# An antibody Fv against an Amnibacterium metalloprotease

The target was a metalloprotease from Amnibacterium, possibly a single domain of it.

Target sequence: MSVLRVVVTRSGGFAGLTATTEVDDPDEAERITEAVHRAAGSPAGNRRDDFVYEFTIVTTTETEHVELTGAQVPAEVRARLR

Starting design, numbered sequentially along each chain: VH: EVQLQQSGTVLARPGTSVKMSCKASGYTFTNYKIHWVKQRPGQGLEWIGSIFPLTGYKNYKQKFKGKAKLTAVTSASTAYMEVNSLTNEDSAVYYCTRKEYYPGLDYWGQGTLVTVSA VL: DIQMTQTTSSLSASLGDRVTIGCRASQDVEFFLNWYQQKPDGAVRLLIYYADNRQSGVPSRFSGSGSGTHFSLTISNLEQEDIGTYFCHQSASAQQTFGSGTKLEIK

The predicted pose of the binder on its target:
Amino acid sequence: MSVLRVVVTRSGGFAGLTATTEVDDPDEAERITEAVHRAAGSPAGNRRDDFVYEFTIVTTTETEHVELTGAQVPAEVRARLR
Amino acid sequence: EVQLQQSGTVLARPGTSVKMSCKASGYTFTNYKIHWVKQRPGQGLEWIGSIFPLTGYKNYKQKFKGKAKLTAVTSASTAYMEVNSLTNEDSAVYYCTRKEYYPGLDYWGQGTLVTVSA
Amino acid sequence: DIQMTQTTSSLSASLGDRVTIGCRASQDVEFFLNWYQQKPDGAVRLLIYYADNRQSGVPSRFSGSGSGTHFSLTISNLEQEDIGTYFCHQSASAQQTFGSGTKLEIK
């Protein structure tokens, strides 16, 4: 299967704010999904912030939901939510 | 069984174009990207670009923009690559390969040999 | 443009040997590094994806390691069928690139 798009929602943090971004480029969305799945297989590290990141991964056959902490999130995803 | 069957050897003259095919079977063609890779005689692999048949999205290596054209016919489960303005530098084996989002380029065609000679 | 360097262009080894093939990236590619084998007849197959994951059907004597800019492929207990050329490949950038290849021969 192939990734069509990824939606990332960051919530929580000091002010309790929510931010959302959508990655519609199929190559970039695929790369982000690959990083998310690798990170989800690892123990959560130090929390650099109080945010929770929810990834909604839309593929050609299904939609996945993966939750990560800030320490697990790929740097390029964090940059998109500034 | 996943298979990518590529079209046969082409002998071409300089300045012409060649269009080669990559017919997919054993999986849902539109759900996977197809990548194309060039290999000149005695040399390594060079990535050309990719096409996502479901959306028509294409990505080309910069040097191949305008040189190579990727298309797909979903009803025939077939991807195509056309290489224009042929020179001796285009003499190569050209591979098509399927991209799975976890394992990478997991299935490869057998290659199409293109020979450009005066 | 991310350059992929395989310093060793050819390697001779004996059956049963343990061989290691190196690959370096000019920029950080994280774990987006894959290894392919090309047999002498030209057939290409995926061996390792994301630096250290072995593809289904690939013998356990193949392993990958590394992250960032330095990577290696190790073949333990070398067999005759392992003759071929090995390529690293980065998929971290939209402009994908392969290493120049390392040809493995049995002496």

All structures and binding outcomes described here were computed rather than measured.

## CDR-L2 and the target helix

The first variant, VL D52R, was predicted to bind far worse than the starting design. VL D52 had formed a salt bridge with R38 on a target helix, and the variant could not be placed reliably on the target. Reversing the charge probably turned attraction into repulsion.

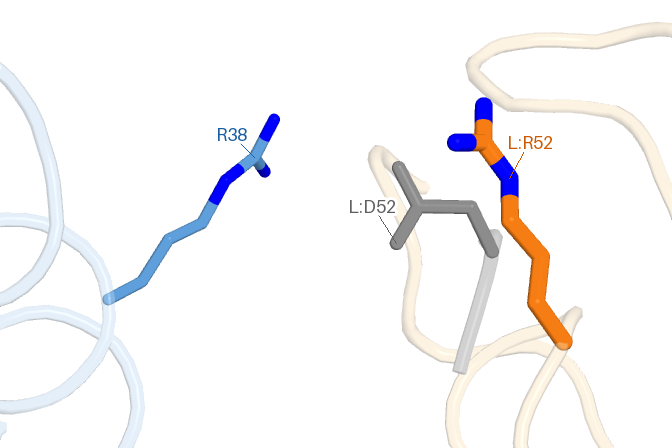
VL D52R beside target R38, with the old side chain in gray, the new one in orange and the target residue in blue. Dashes in these pictures mark polar contacts in a single prediction; the discussion ignores those that don't recur across predictions.

With VL D52Y, predicted binding was weaker, and the pose was again uncertain. Neutral tyrosine would not repel target R38, but it could not form the salt bridge either. Together, these results suggested that the negative charge mattered, and the aspartate stayed.

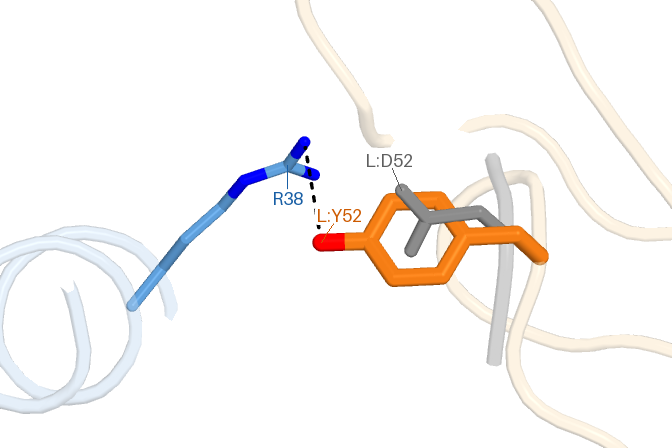
VL D52Y next to target R38.

## CDR-H3 and the surrounding loops

VH Y101E, in CDR-H3, was predicted to bind worse. The tyrosine had rested against target M1, S2, V3 and E30, whereas the glutamate variant gave no dependable model of the complex. A likely explanation is that it removed nonpolar surface while bringing a negative charge near the acidic target E30.

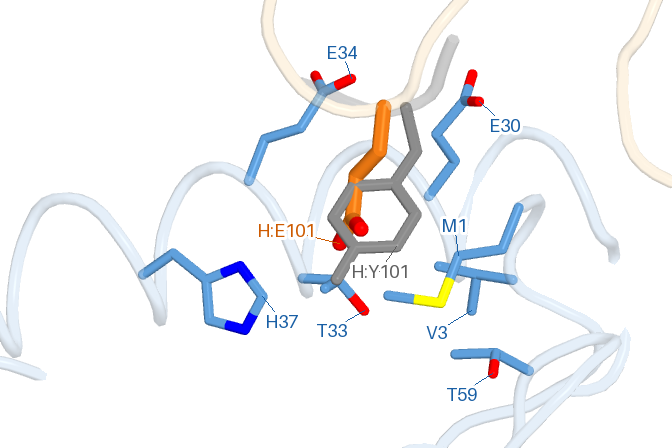
VH Y101E among target residues including M1, V3, E30 and E34.

In CDR-L1, VL E30D left predicted binding about the same. Neither side chain made a lasting contact with the target, so shortening it while keeping the charge had little to disturb. It was not adopted.

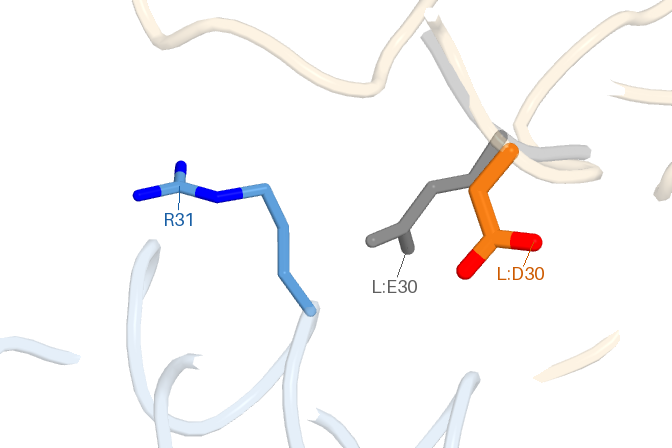
VL E30D near target R31.

VH L54I, in CDR-H2, also made little difference to predicted binding. Leucine and isoleucine both only grazed target L4 and T60, and such a loose contact apparently tolerated either branching pattern. The starting design remained the best design so far.

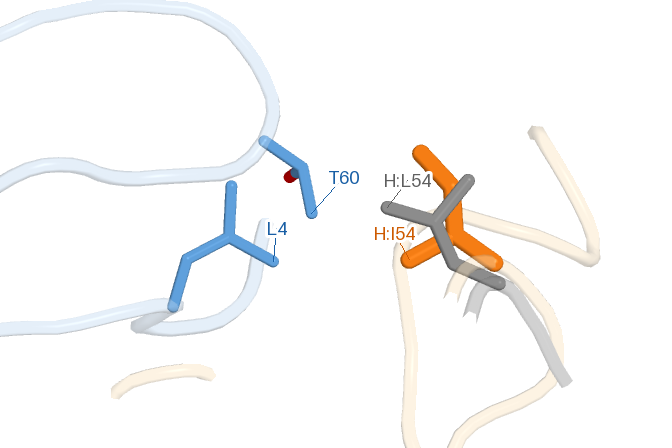
VH L54I with target L4 and T60.

The CDR-H3 replacement VH P103V was predicted to bind better. Neither proline nor valine touched the target consistently, but contacts appeared elsewhere: the VH N31 backbone hydrogen-bonded to target T60, and VH Y57 gained packing and a hydrogen bond with target D27. Removing proline's backbone constraint may have let the loops settle differently, though the contacts did not establish a cause. This variant became the best design so far.

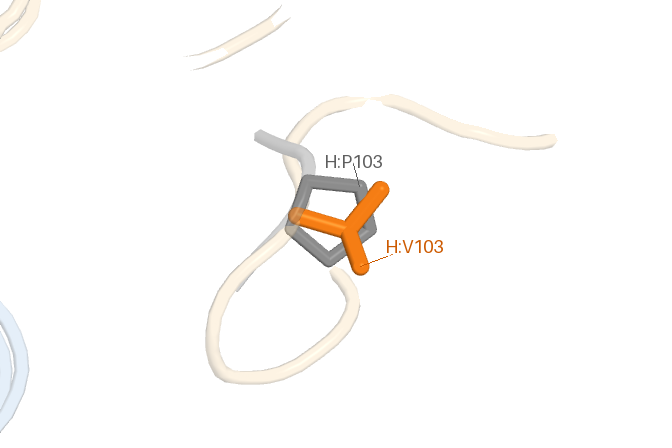
VH P103V, with no target residue close enough to be drawn.

For VL S91L, in CDR-L3, predicted binding was weaker than for the best design so far. The serine had only brushed target R31, and with leucine no reliable pose emerged. So light a contact does not explain the loss, although the larger side chain may have crowded neighbouring loops. Serine was retained.

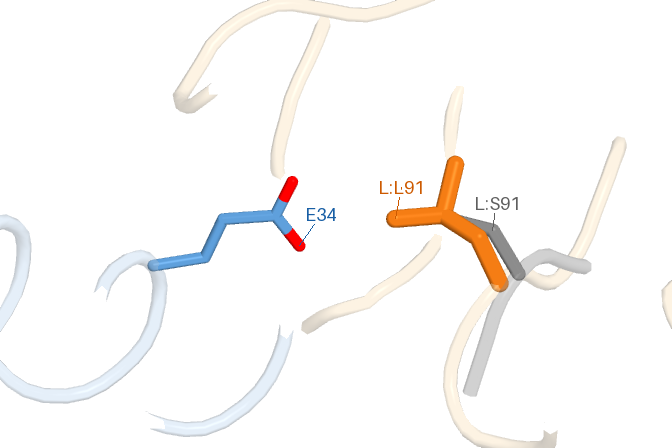
VL S91L near target E34.

## CDR-H1 and CDR-H2

VH K33N, in CDR-H1, was predicted to bind far worse. The lysine had formed salt bridges with target D27 and E30 and a hydrogen bond to the backbone of target P26. With asparagine, the arrangement of the complex became uncertain. A short, neutral amide presumably lacked both the reach and the charge for this acidic patch.

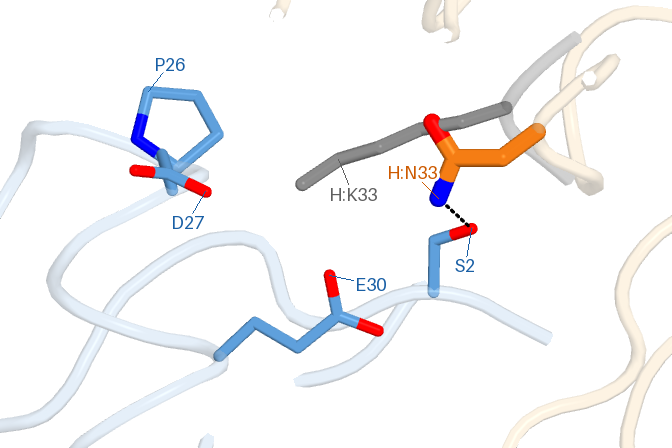
VH K33N with target S2, P26, D27 and E30.

Next door, VH Y32F left predicted binding essentially unchanged and was not kept. Phenylalanine still lay against target M1 but lost the tyrosine's hydrogen bond to that residue's backbone. The bond from the VH N31 backbone to target T60 also disappeared. Both seemed dispensable, perhaps because water can satisfy such polar groups about equally well.

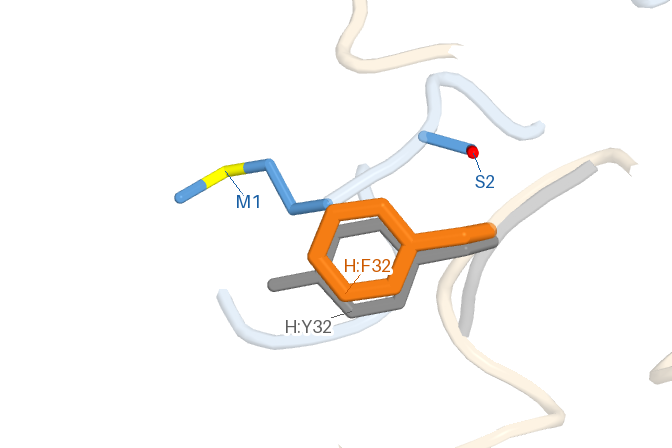
VH Y32F beside target M1 and S2.

Predicted binding was weaker with VH Y57M, in CDR-H2. Methionine preserved the packing against target P26 and D27, but not the tyrosine's hydrogen bonds to target D25 and D27. VH K33 also lost its bond to the target P26 backbone, and VL F31 its contact with target A35. Here a hydroxyl seemed useful, plausibly because its partners were carboxylates, which are strong acceptors.

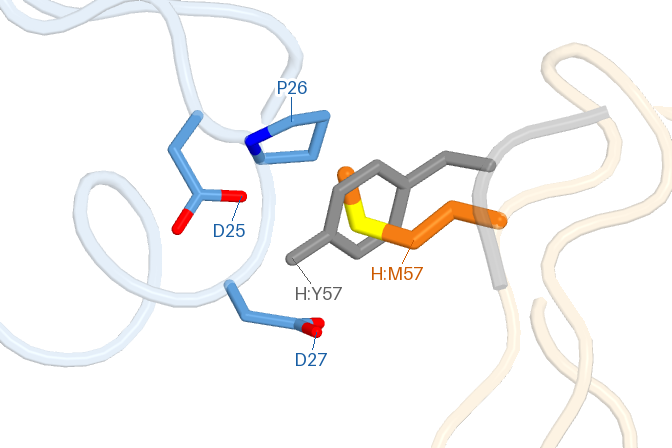
VH Y57M with target D25, P26 and D27.

VH T55I, in the same loop, was predicted to bind better. Threonine had scarcely reached L4 on a target strand, whereas isoleucine packed against it. Exchanging a hydroxyl for an ethyl group keeps the branched shape and adds nonpolar surface, which probably suited the leucine opposite. It joined VH P103V in the best design so far.

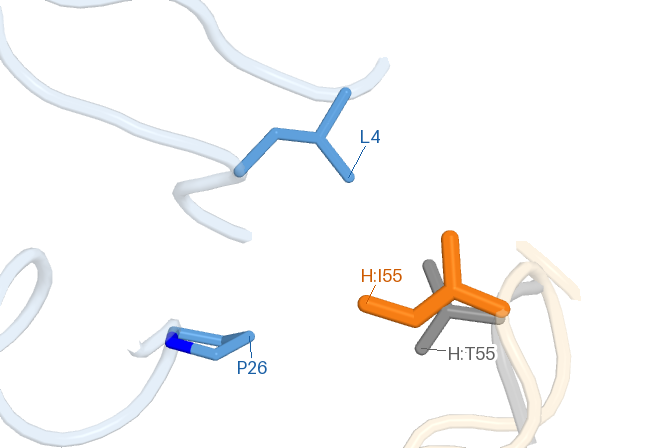
VH T55I next to target L4 and P26.

With VH F52L, also in CDR-H2, predicted binding hardly moved. Phenylalanine had contacted target S2, L4, P26 and T60, while leucine kept only S2, and VH K33 lost its bond to the target P26 backbone. The contacts do not explain why these losses cost so little. Phenylalanine stayed.

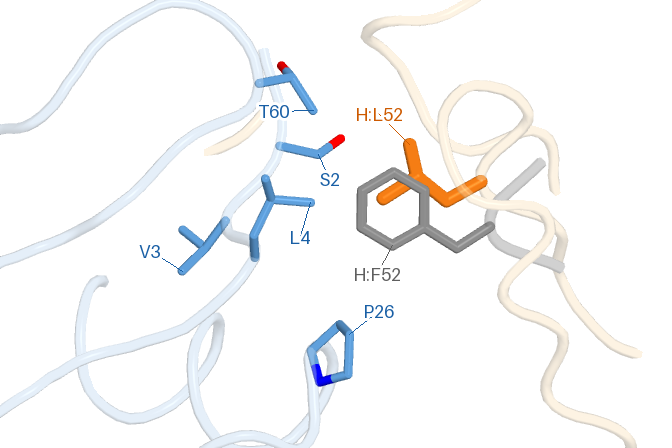
VH F52L among target S2, V3, L4, P26 and T60.

## CDR-H3 between the target's N-terminus and helix

VH Y101L was predicted to bind far better. In the best design so far, the tyrosine had packed against target M1, V3 and T33, hydrogen-bonded to target E64, and made a backbone-to-backbone hydrogen bond with target M1. Leucine gave up the E64 bond, kept the rest and added packing against target E34. In addition, VH Y102 gained contact with target M1 and T33, and VH L54 with target L4. The smaller nonpolar side chain may have fitted more snugly, letting its neighbours close in. This replacement was carried forward.

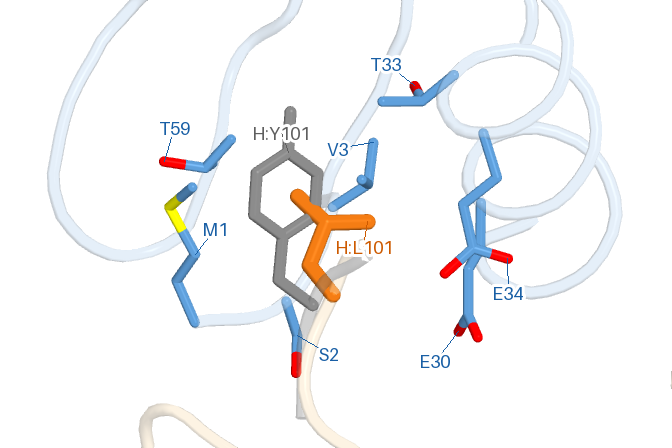
VH Y101L among target residues including M1, V3, T33 and E34.

VH L101F then made predicted binding far weaker. Phenylalanine kept all of leucine's contacts and also reached target H37, while VH Y57 gained packing against target D25. However, VH Y102 lost its contacts with target M1 and T33, and the VH K33 backbone lost a hydrogen bond to target S2. A rigid ring may have propped the interface apart, even while touching more of the target itself. Taken with tyrosine and glutamate, this pointed to a site suited to a medium-sized aliphatic residue, and leucine was kept.

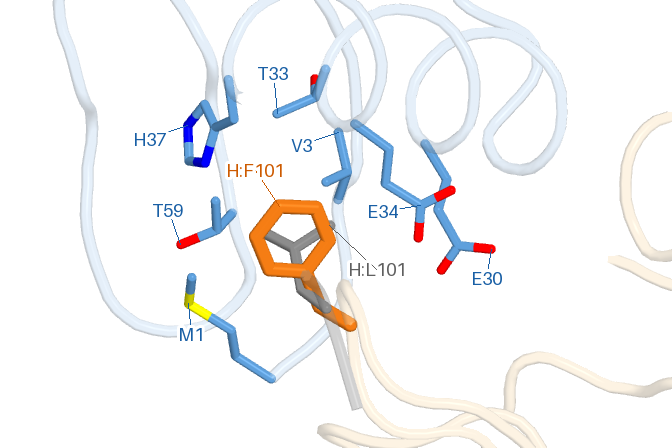
VH L101F with target residues including M1, V3, T33, E34 and H37.

## CDR-L2 and CDR-H1

VL N53D, in CDR-L2, produced no real change in predicted binding and was not adopted. Both asparagine and aspartate made only glancing contact with target R38. The added negative charge formed no salt bridge, perhaps because it was poorly placed and VL D52 already engaged the arginine.

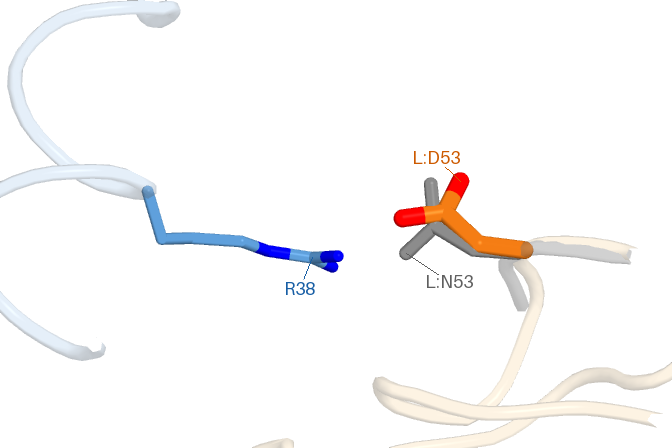
VL N53D near target R38.

The CDR-H1 variant VH N31K was predicted to bind about as well as the best design so far. Like asparagine, lysine made backbone hydrogen bonds to target S2 and T60 and packed against T60, although VH L54 lost its packing with target L4. Because those bonds used the binder's backbone, the side chain probably mattered little. Asparagine was retained.

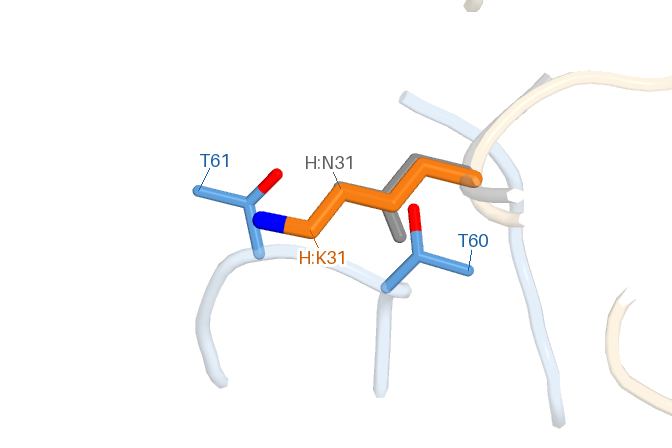
VH N31K beside target T60 and T61.

## The interface as a whole

The best design overall was VH T55I+Y101L+P103V, with VL unchanged. It was predicted to bind far better than the starting design, and its interface was modelled with confidence.

Final design: VH: EVQLQQSGTVLARPGTSVKMSCKASGYTFTNYKIHWVKQRPGQGLEWIGSIFPLIGYKNYKQKFKGKAKLTAVTSASTAYMEVNSLTNEDSAVYYCTRKELYVGLDYWGQGTLVTVSA VL: DIQMTQTTSSLSASLGDRVTIGCRASQDVEFFLNWYQQKPDGAVRLLIYYADNRQSGVPSRFSGSGSGTHFSLTISNLEQEDIGTYFCHQSASAQQTFGSGTKLEIK

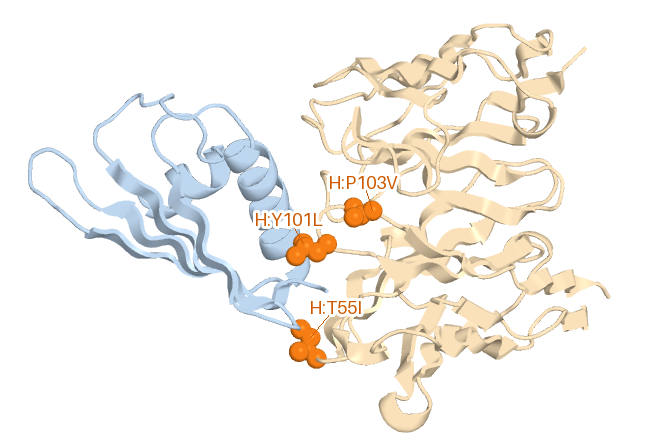
The whole final complex, with the target in pale blue, the binder in pale orange and the side chains that differ from the start as orange spheres.

For this target, the predictions favor matched charges along the helix: lysine at VH 33 for target D27 and E30, and aspartate at VL 52 for target R38. They also favor tyrosine at VH 57, where it can hydrogen-bond to target D25 and D27. VH K99, paired with target E30 and E34, and the aromatic residues VH Y102 and VL F31, F32 and Y50 contributed to the modelled interface but were never varied.

Near the target's N-terminus, the predictions favor aliphatic packing, with leucine at VH 101 against target M1, V3 and T33, and isoleucine at VH 55 against target L4. Valine is preferred to proline at VH 103, apparently for an indirect reason. The replacements tried at VH 31, 32, 52 and 54 and at VL 30 and 53 mattered little.

The predictions argue against neutralizing VH K33, neutralizing or reversing VL D52, exchanging VH Y57 for methionine, enlarging VL S91 to leucine, and placing an acidic or aromatic side chain at VH 101.